Interviewer: The target is the PCI domain of COP9 signalosome complex subunit 1 from Schizosaccharomyces pombe. Its site is mostly helical, with some loops.

The target sequence is DYEEALAHFLKVETDTSDGIITKTDISVYISLCALACWDHKRLIQELERNEEFNALSDLDPSLRRCLQAKCNRKYSLLLDTLQQNAQDYSLDMYLAPQLTNLFSLIRERSLLDYLIPYSALPFSKIAVDFHIDENFIEKNLLEIIEAKKLNGKVDSLQKRVYIEPSSE

The starting design, a 63-residue minibinder with two helices, is QDFEEDFKKFFNEKLQEFFEQFRELLGKGDIDALEKFLDKLLELFKEFFKKFEEAFEEAKKKQ

Structure prediction before any mutation:
């Protein structure tokens, strides 16, 4: 019956003249925040087990595809889809001023998750997998290392990042 | 029915205040604060849907 009640709630139309926040707005906000905040393990857990999150996030098919892409480690698909829909998100006056910052956070989270299995790799591989310019990748990696979110070093001459599980 | 509209109207007013706070937090870039806020929001939705289910089932019994 919980599933029936939840399905019934999702079918009930909100009156736009009475409702300031729509179900679609909720879907967009929680999906973008989840993409920015949840690491890969947490994202999989919530998509598998959180009925409320799944029901709410399904209301925006584009961001649902983004959640699935990130879960499947398809980072270029994730970031390209976000960019393709950026104009729609820009129409929300509360979201628009923060959209660039949110996309940057989503990219950073994705990079951290992507790098976990590597001890070293060239910028060119990251650039291909993310559809992002090598110079921008280098800049992002330096920012992440300076912020101590990644234990690593950048070699600008060789255009490689080295990731260390511990310092010595 | 009428329970649905009353419940939704009352709760939507509470959610509006909550989401205004949420929109303000979006701009800070503090991942920890944003994650904790998302956790709290999902807990509130879980509690909301459980109460909605209870009211929904009670209304069905009276039909």
């Amino acid at each position: 019956d919980y599933e029936e009640a939840l399905a019934h709630f999702l079918k009930v139309e909100t009156d736009t003249s009475d409702g300031i926040i729509t179900k679609t707005d909720i879907s967009v906000y929680i999906s973008l925040c989840a993409l920015a905040c949840w690491d890969h393990k947490r994202l999989i857990q919530e998509l598998e087990r959180n009925e409320e999150f799944n029901a709410l996030s399904d209301l925006d098919p584009s961001l649902r595809r983004c959640l699935q892409a990130k879960c499947n480690r398809k980072y270029s698909l994730l970031l390209d889809t976000l960019q393709q829909n950026a104009q729609d998100y820009s129409l929300d006056m509360y979201l628009a001023p923060q959209l660039t910052n949110l996309f940057s956070l989503i990219r950073e989270r994705s990079l951290l998750d992507y790098l976990i299995p590597y001890s070293a790799l060239p910028f060119s591989k990251i650039a291909v997998d993310f559809h992002i310019d090598e110079n921008f990748i280098e800049k992002n990696l330096l920012e992440i290392i300076e912020a101590k979110k990644l234990n690593g070093k950048v070699d600008s001459l060789q255009k490689r990042v080295y990731i260390e599980p511990s310092s010595e | 029915q009428d329970f649905e509209e009353d419940f939704k109207k009352f709760f939507n007013e509470k959610l509006q205040e909550f989401f205004e706070q949420f929109r303000e937090l979006l701009g800070k870039g503090d991942i920890d604060a944003l994650e904790k806020f998302l956790d709290k929001l999902l807990e509130l939705f879980k509690e909301f849907f459980k109460k909605f289910e209870e009211a929904f089932e009670e209304a069905k019994k009276k039909q």

Designer: Every structure and binding effect here is inferred by computation, not observed. Each variant makes swaps in the binder and is compared with the best design so far.

Interviewer: How does Q16F+L26N+G27H+F52I alter recognition of the target?

Designer: Predicted recognition worsens greatly, with no reliable binding pose. Binder Q16 and G27 only grazed the target, but L26 lay against target Q98 and L102, and F52 against target A5, H8 and F9. Lost hydrophobic packing is plausible, though no single swap can be blamed.

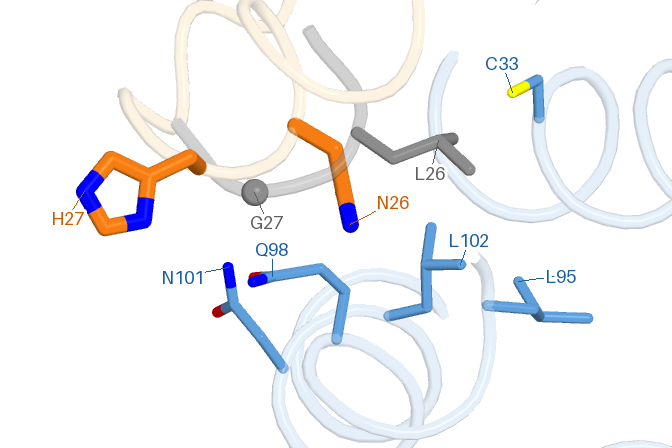
L26N and G27H are overlaid on the earlier pose near target Q98, N101 and L102, with old side chains gray, new ones orange and target residues blue. Here and below, any dashes link polar atoms that lie close in one sampled model; the text goes by what most predictions agree on, which may be fewer bonds.

Interviewer: Which way does affinity move with L42T?

Designer: Sharply downward, in the prediction. Binder L42, on the second helix, nestled against target W38 and F53. Threonine is probably too short and polar for that aromatic patch, and no convincing complex emerges.

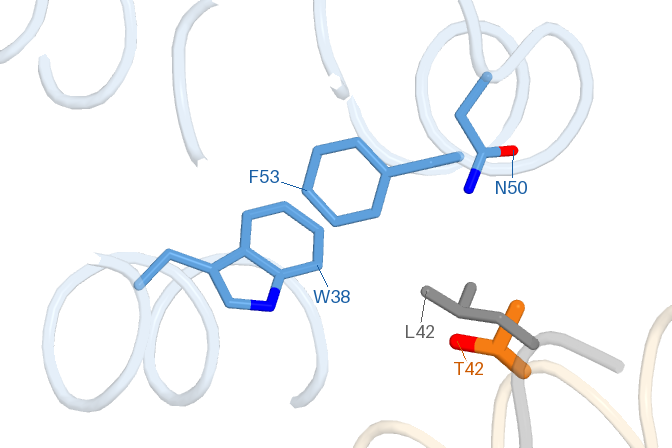
L42T is shown beside target W38, N50 and F53.

Interviewer: Does F49Y leave binding unchanged?

Designer: Yes, predicted binding is about the same. The phenylalanine touched target Y2, L6, F9, E52 and L56. Tyrosine meets target Y2, A5 and L6 and hydrogen-bonds to the Y2 backbone. Gains and losses seem to cancel, so the starting design stays.

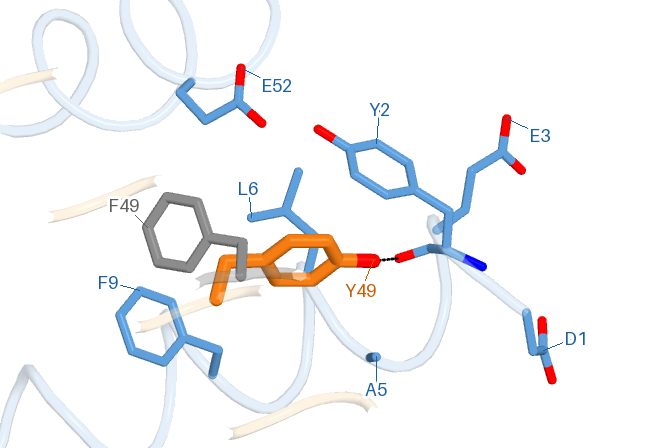
F49Y is shown among target Y2, A5, L6 and F9.

Interviewer: What does F49Q do to recognition?

Designer: Predicted recognition hardly changes, so it isn't adopted. Glutamine keeps target L6 and makes a backbone hydrogen bond with target Y2. The pose shifts, and new contacts, such as binder L41 against target I30, may offset the lost ring.

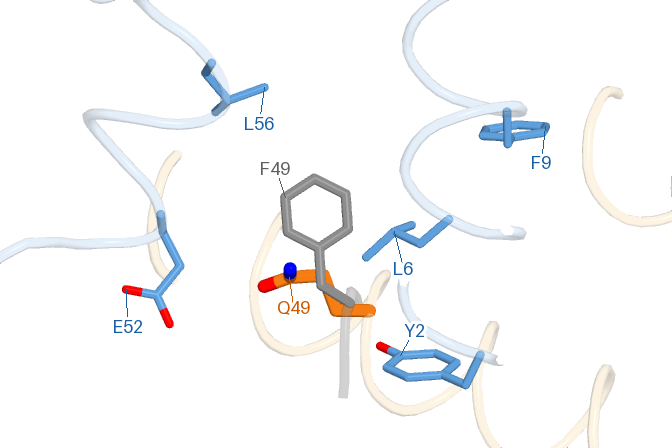
F49Q appears with target Y2, L6 and F9.

Interviewer: Where does affinity go with L26Y?

Designer: Steeply downward, as modelled, and the binder's placement becomes uncertain. This first-helix leucine rested on target Q98 and L102, where a larger, rigid ring with a polar tip may not fit.

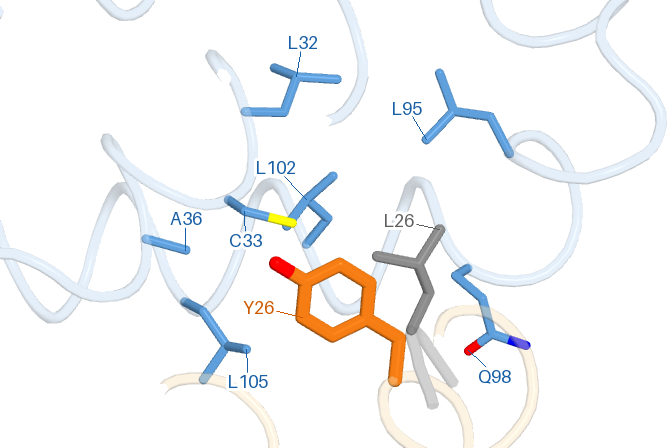
L26Y is shown near target C33, Q98 and L102.

Interviewer: Is binding unchanged by E35K?

Designer: No, predicted binding falls heavily, leaving no dependable pose. Binder E35, on the second helix, touched target C37 and formed a salt bridge with target R42. Lysine likely turns that attraction into repulsion.

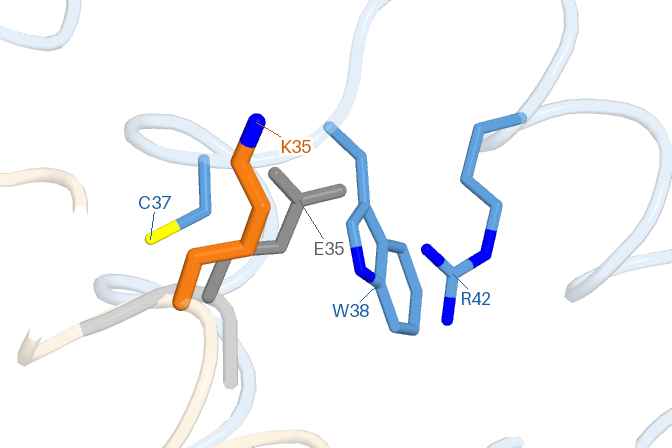
E35K appears beside target C37, W38 and R42.

Interviewer: How does R23F affect recognition?

Designer: Predicted recognition improves, making this the best design so far. On the first helix, arginine leaned on target Y94, while phenylalanine also reaches target Y29 and L95. An uncharged ring probably suits these aromatic and aliphatic neighbors better. Binder F11 also gains contact with target F9.

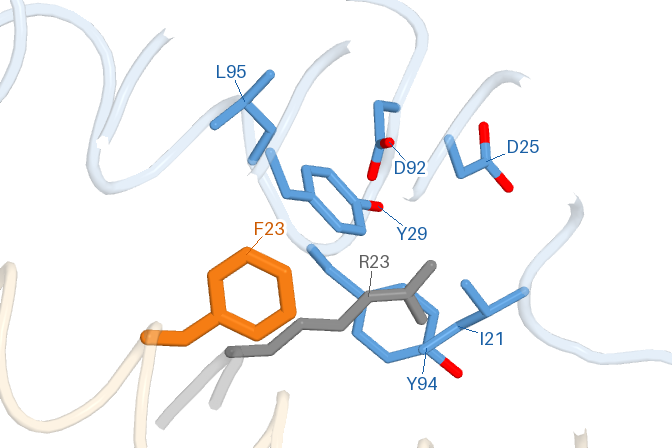
R23F is shown with target Y29, Y94 and L95.

Interviewer: Which direction does affinity take with F49A?

Designer: Predicted affinity stays roughly put, so F49 remains. Alanine touches only target Y2, but binder F45 picks up target L6 and F9. That neighbor may be covering for the missing ring.

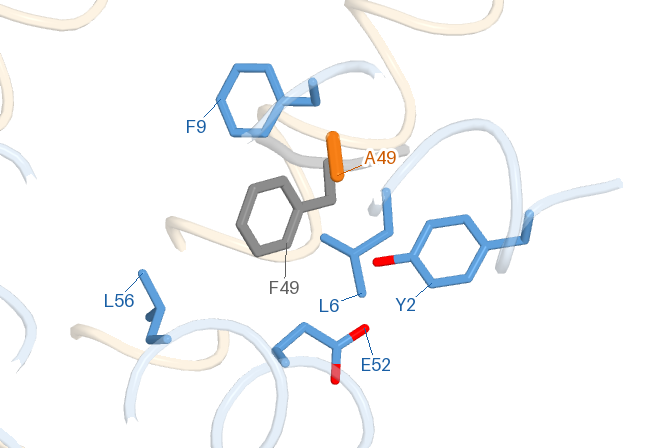
F49A appears near target Y2, L6 and F9.

Interviewer: Does F56W leave binding as it was?

Designer: Yes, computed binding is much the same, and the swap is dropped. Late in the second helix, either ring lies against target A5 and H8, and tryptophan loses target E4. Extra bulk apparently adds nothing.

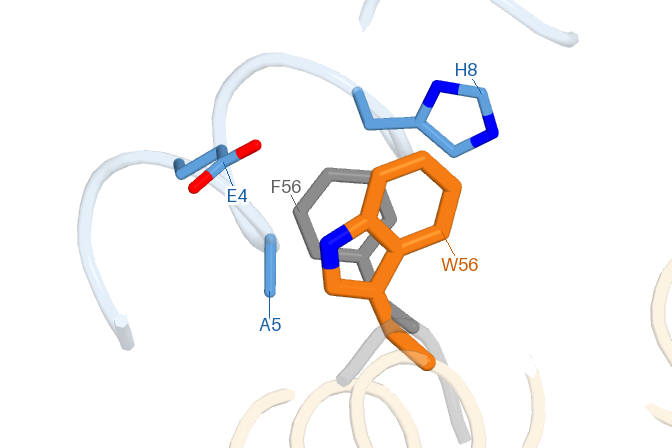
F56W is shown beside target E4, A5 and H8.

Interviewer: How does recognition respond to E4H+K8I+Q16M+E35V?

Designer: It worsens in the prediction. Binder I8 gains packing against target F9 and V12, and position 16 trades target I20 for I21. However, binder position 4 loses its hydrogen bond to target H8, and V35 keeps target C37 without the bridge to R42. Those polar losses may outweigh the new packing, but the effects aren't separated.

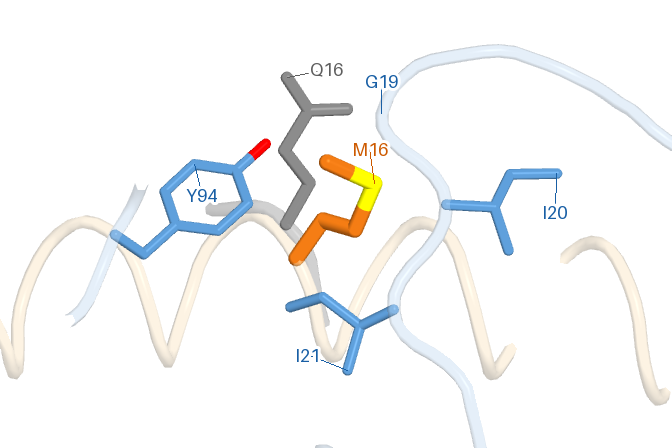
Q16M is shown near target I20, I21 and Y94.

Interviewer: Which way does E35L+L38N+F48R+F49D move affinity?

Designer: Far downward, by prediction, with no trustworthy pose. Binder L38 sat among target I30, C33, A34 and W38, while binder F48 and F49 touched target F9. Putting polar or charged groups against these oily surfaces, while removing the bridge to target R42, is probably too costly in combination.

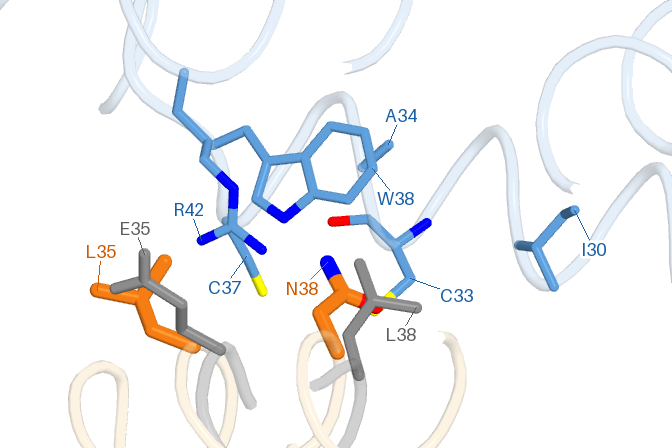
L38N and E35L appear with target I30, C37, W38 and R42.

Interviewer: Does binding stay the same with F52Y?

Designer: No, predicted binding goes up, and the swap joins R23F. The ring, on the second helix, still rests on target A5 and F9, and now hydrogen-bonds to target H8. The hydroxyl seems to add a polar partner while preserving the aromatic fit.

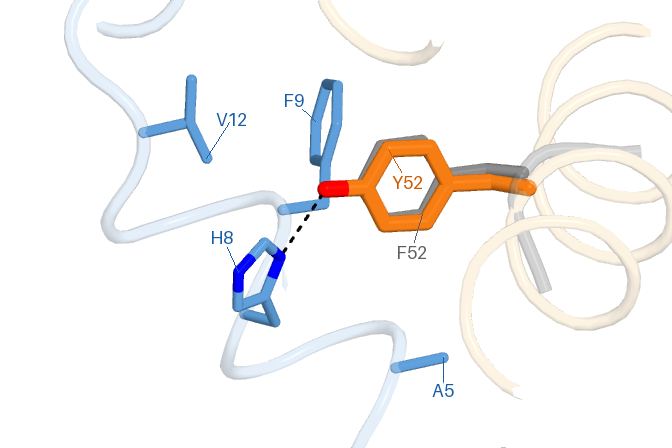
F52Y is shown with target A5, H8 and F9.

Interviewer: What happens to recognition with L34F?

Designer: Modelled recognition worsens, so leucine stays. Early in the second helix, it touched target C33, and phenylalanine reaches both C33 and target L102. The contacts don't explain the decline, though crowding is possible.

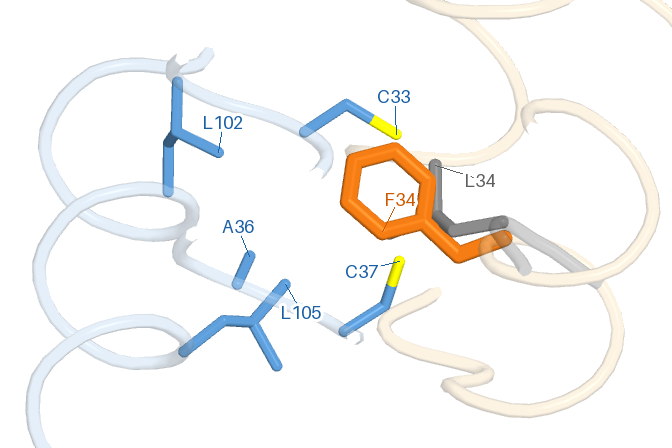
L34F appears among target C33, C37, L102 and L105.

Interviewer: Where does K8E take affinity?

Designer: Upward, as computed, and it is carried forward. The first-helix lysine merely brushed target D15, whereas glutamate hydrogen-bonds to target T14 in the same loop. That better-defined contact may be the benefit, although packing also rearranges around binder F23, F45 and F49.

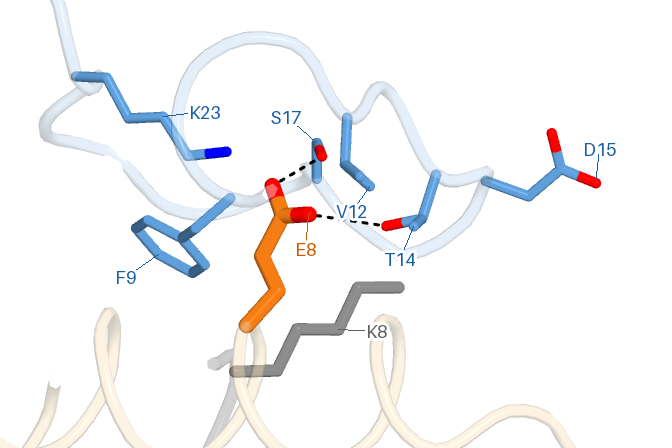
K8E is shown near target T14, D15 and K23.

Interviewer: Does G27Q+K28E+I31R+F49M leave binding unchanged?

Designer: No, predicted binding rises, giving a new best design so far. Binder Q27 adds a side-chain hydrogen bond to target Q98, while position 28 still has no lasting contact. Binder R31 keeps target C37, loses L105 and approaches the like-charged target R109. Flexible binder M49 keeps target Y2, L6 and F9, trading E52 for A5. Nearby, binder G29 gains a backbone hydrogen bond to target N101. The new bonds may help, but credit belongs to the whole set.

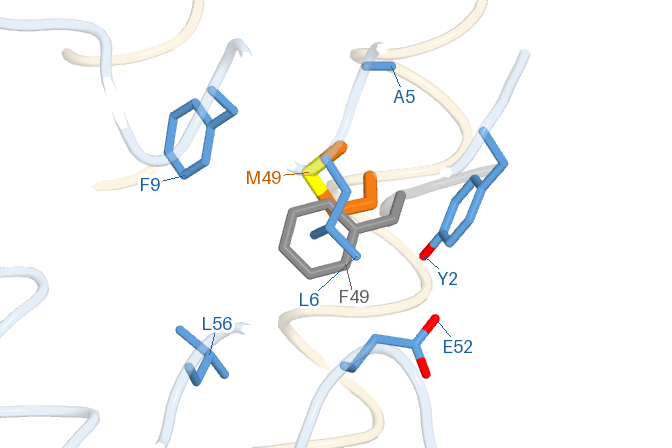
F49M appears with target Y2, A5, L6 and F9.

Interviewer: How does E4H+K9M+F11L+K60G alter recognition?

Designer: Predicted recognition worsens, so these are set aside. Binder H4 touches target V12 but lacks glutamate's hydrogen bond to target H8. Binder L11 keeps target F9 but loses I26, and binder position 9 stays off the interface. K60G removes a salt bridge to target E4 and might loosen the helix. Any of these losses could contribute.

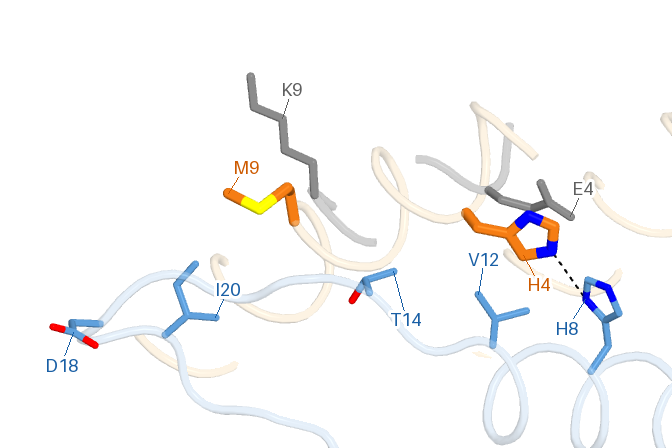
E4H and K9M are shown with target H8, V12 and T14.

Interviewer: Which design is best overall?

Designer: The one carrying K8E+R23F+G27Q+K28E+I31R+F49M+F52Y, which is predicted to bind far better than the start, with a confidently modelled interface.

Its sequence is QDFEEDFEKFFNEKLQEFFEQFFELLQEGDRDALEKFLDKLLELFKEFMKKYEEAFEEAKKKQ

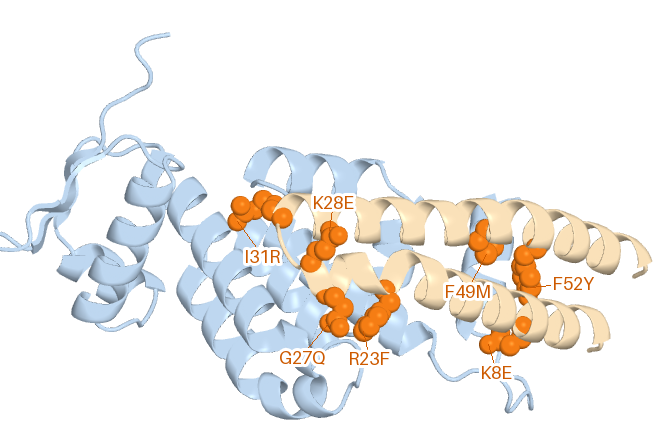
The whole final complex shows the target in pale blue and the binder in pale orange, with side chains that differ from the start as orange spheres.

Interviewer: What does this target want from a binder?

Designer: The predictions favor a long hydrophobic face bordered by matched polar groups. Binder L34, L38 and L42 cover the patch around target I30, C33, W38 and F53, while binder F11, F45 and F48 gather around target F9. Single swaps support phenylalanine at binder position 23 against target Y94, tyrosine at 52 beside target H8, and glutamate at 8, which ends up touching target T14 and bridging to K23.

They also favor an acid at binder position 35, facing target R42. The links from binder E4 to target H8, binder Q27 to target Q98 and binder K60 to target E4 look useful, though that evidence comes from combined swaps. Binder position 49 is tolerant, accepting tyrosine, glutamine or alanine, and 56 takes phenylalanine or tryptophan.

In the binder, the predictions argue against a positive charge at 35, a small polar residue at 42, and bulky rings replacing the leucines at 26 and 34.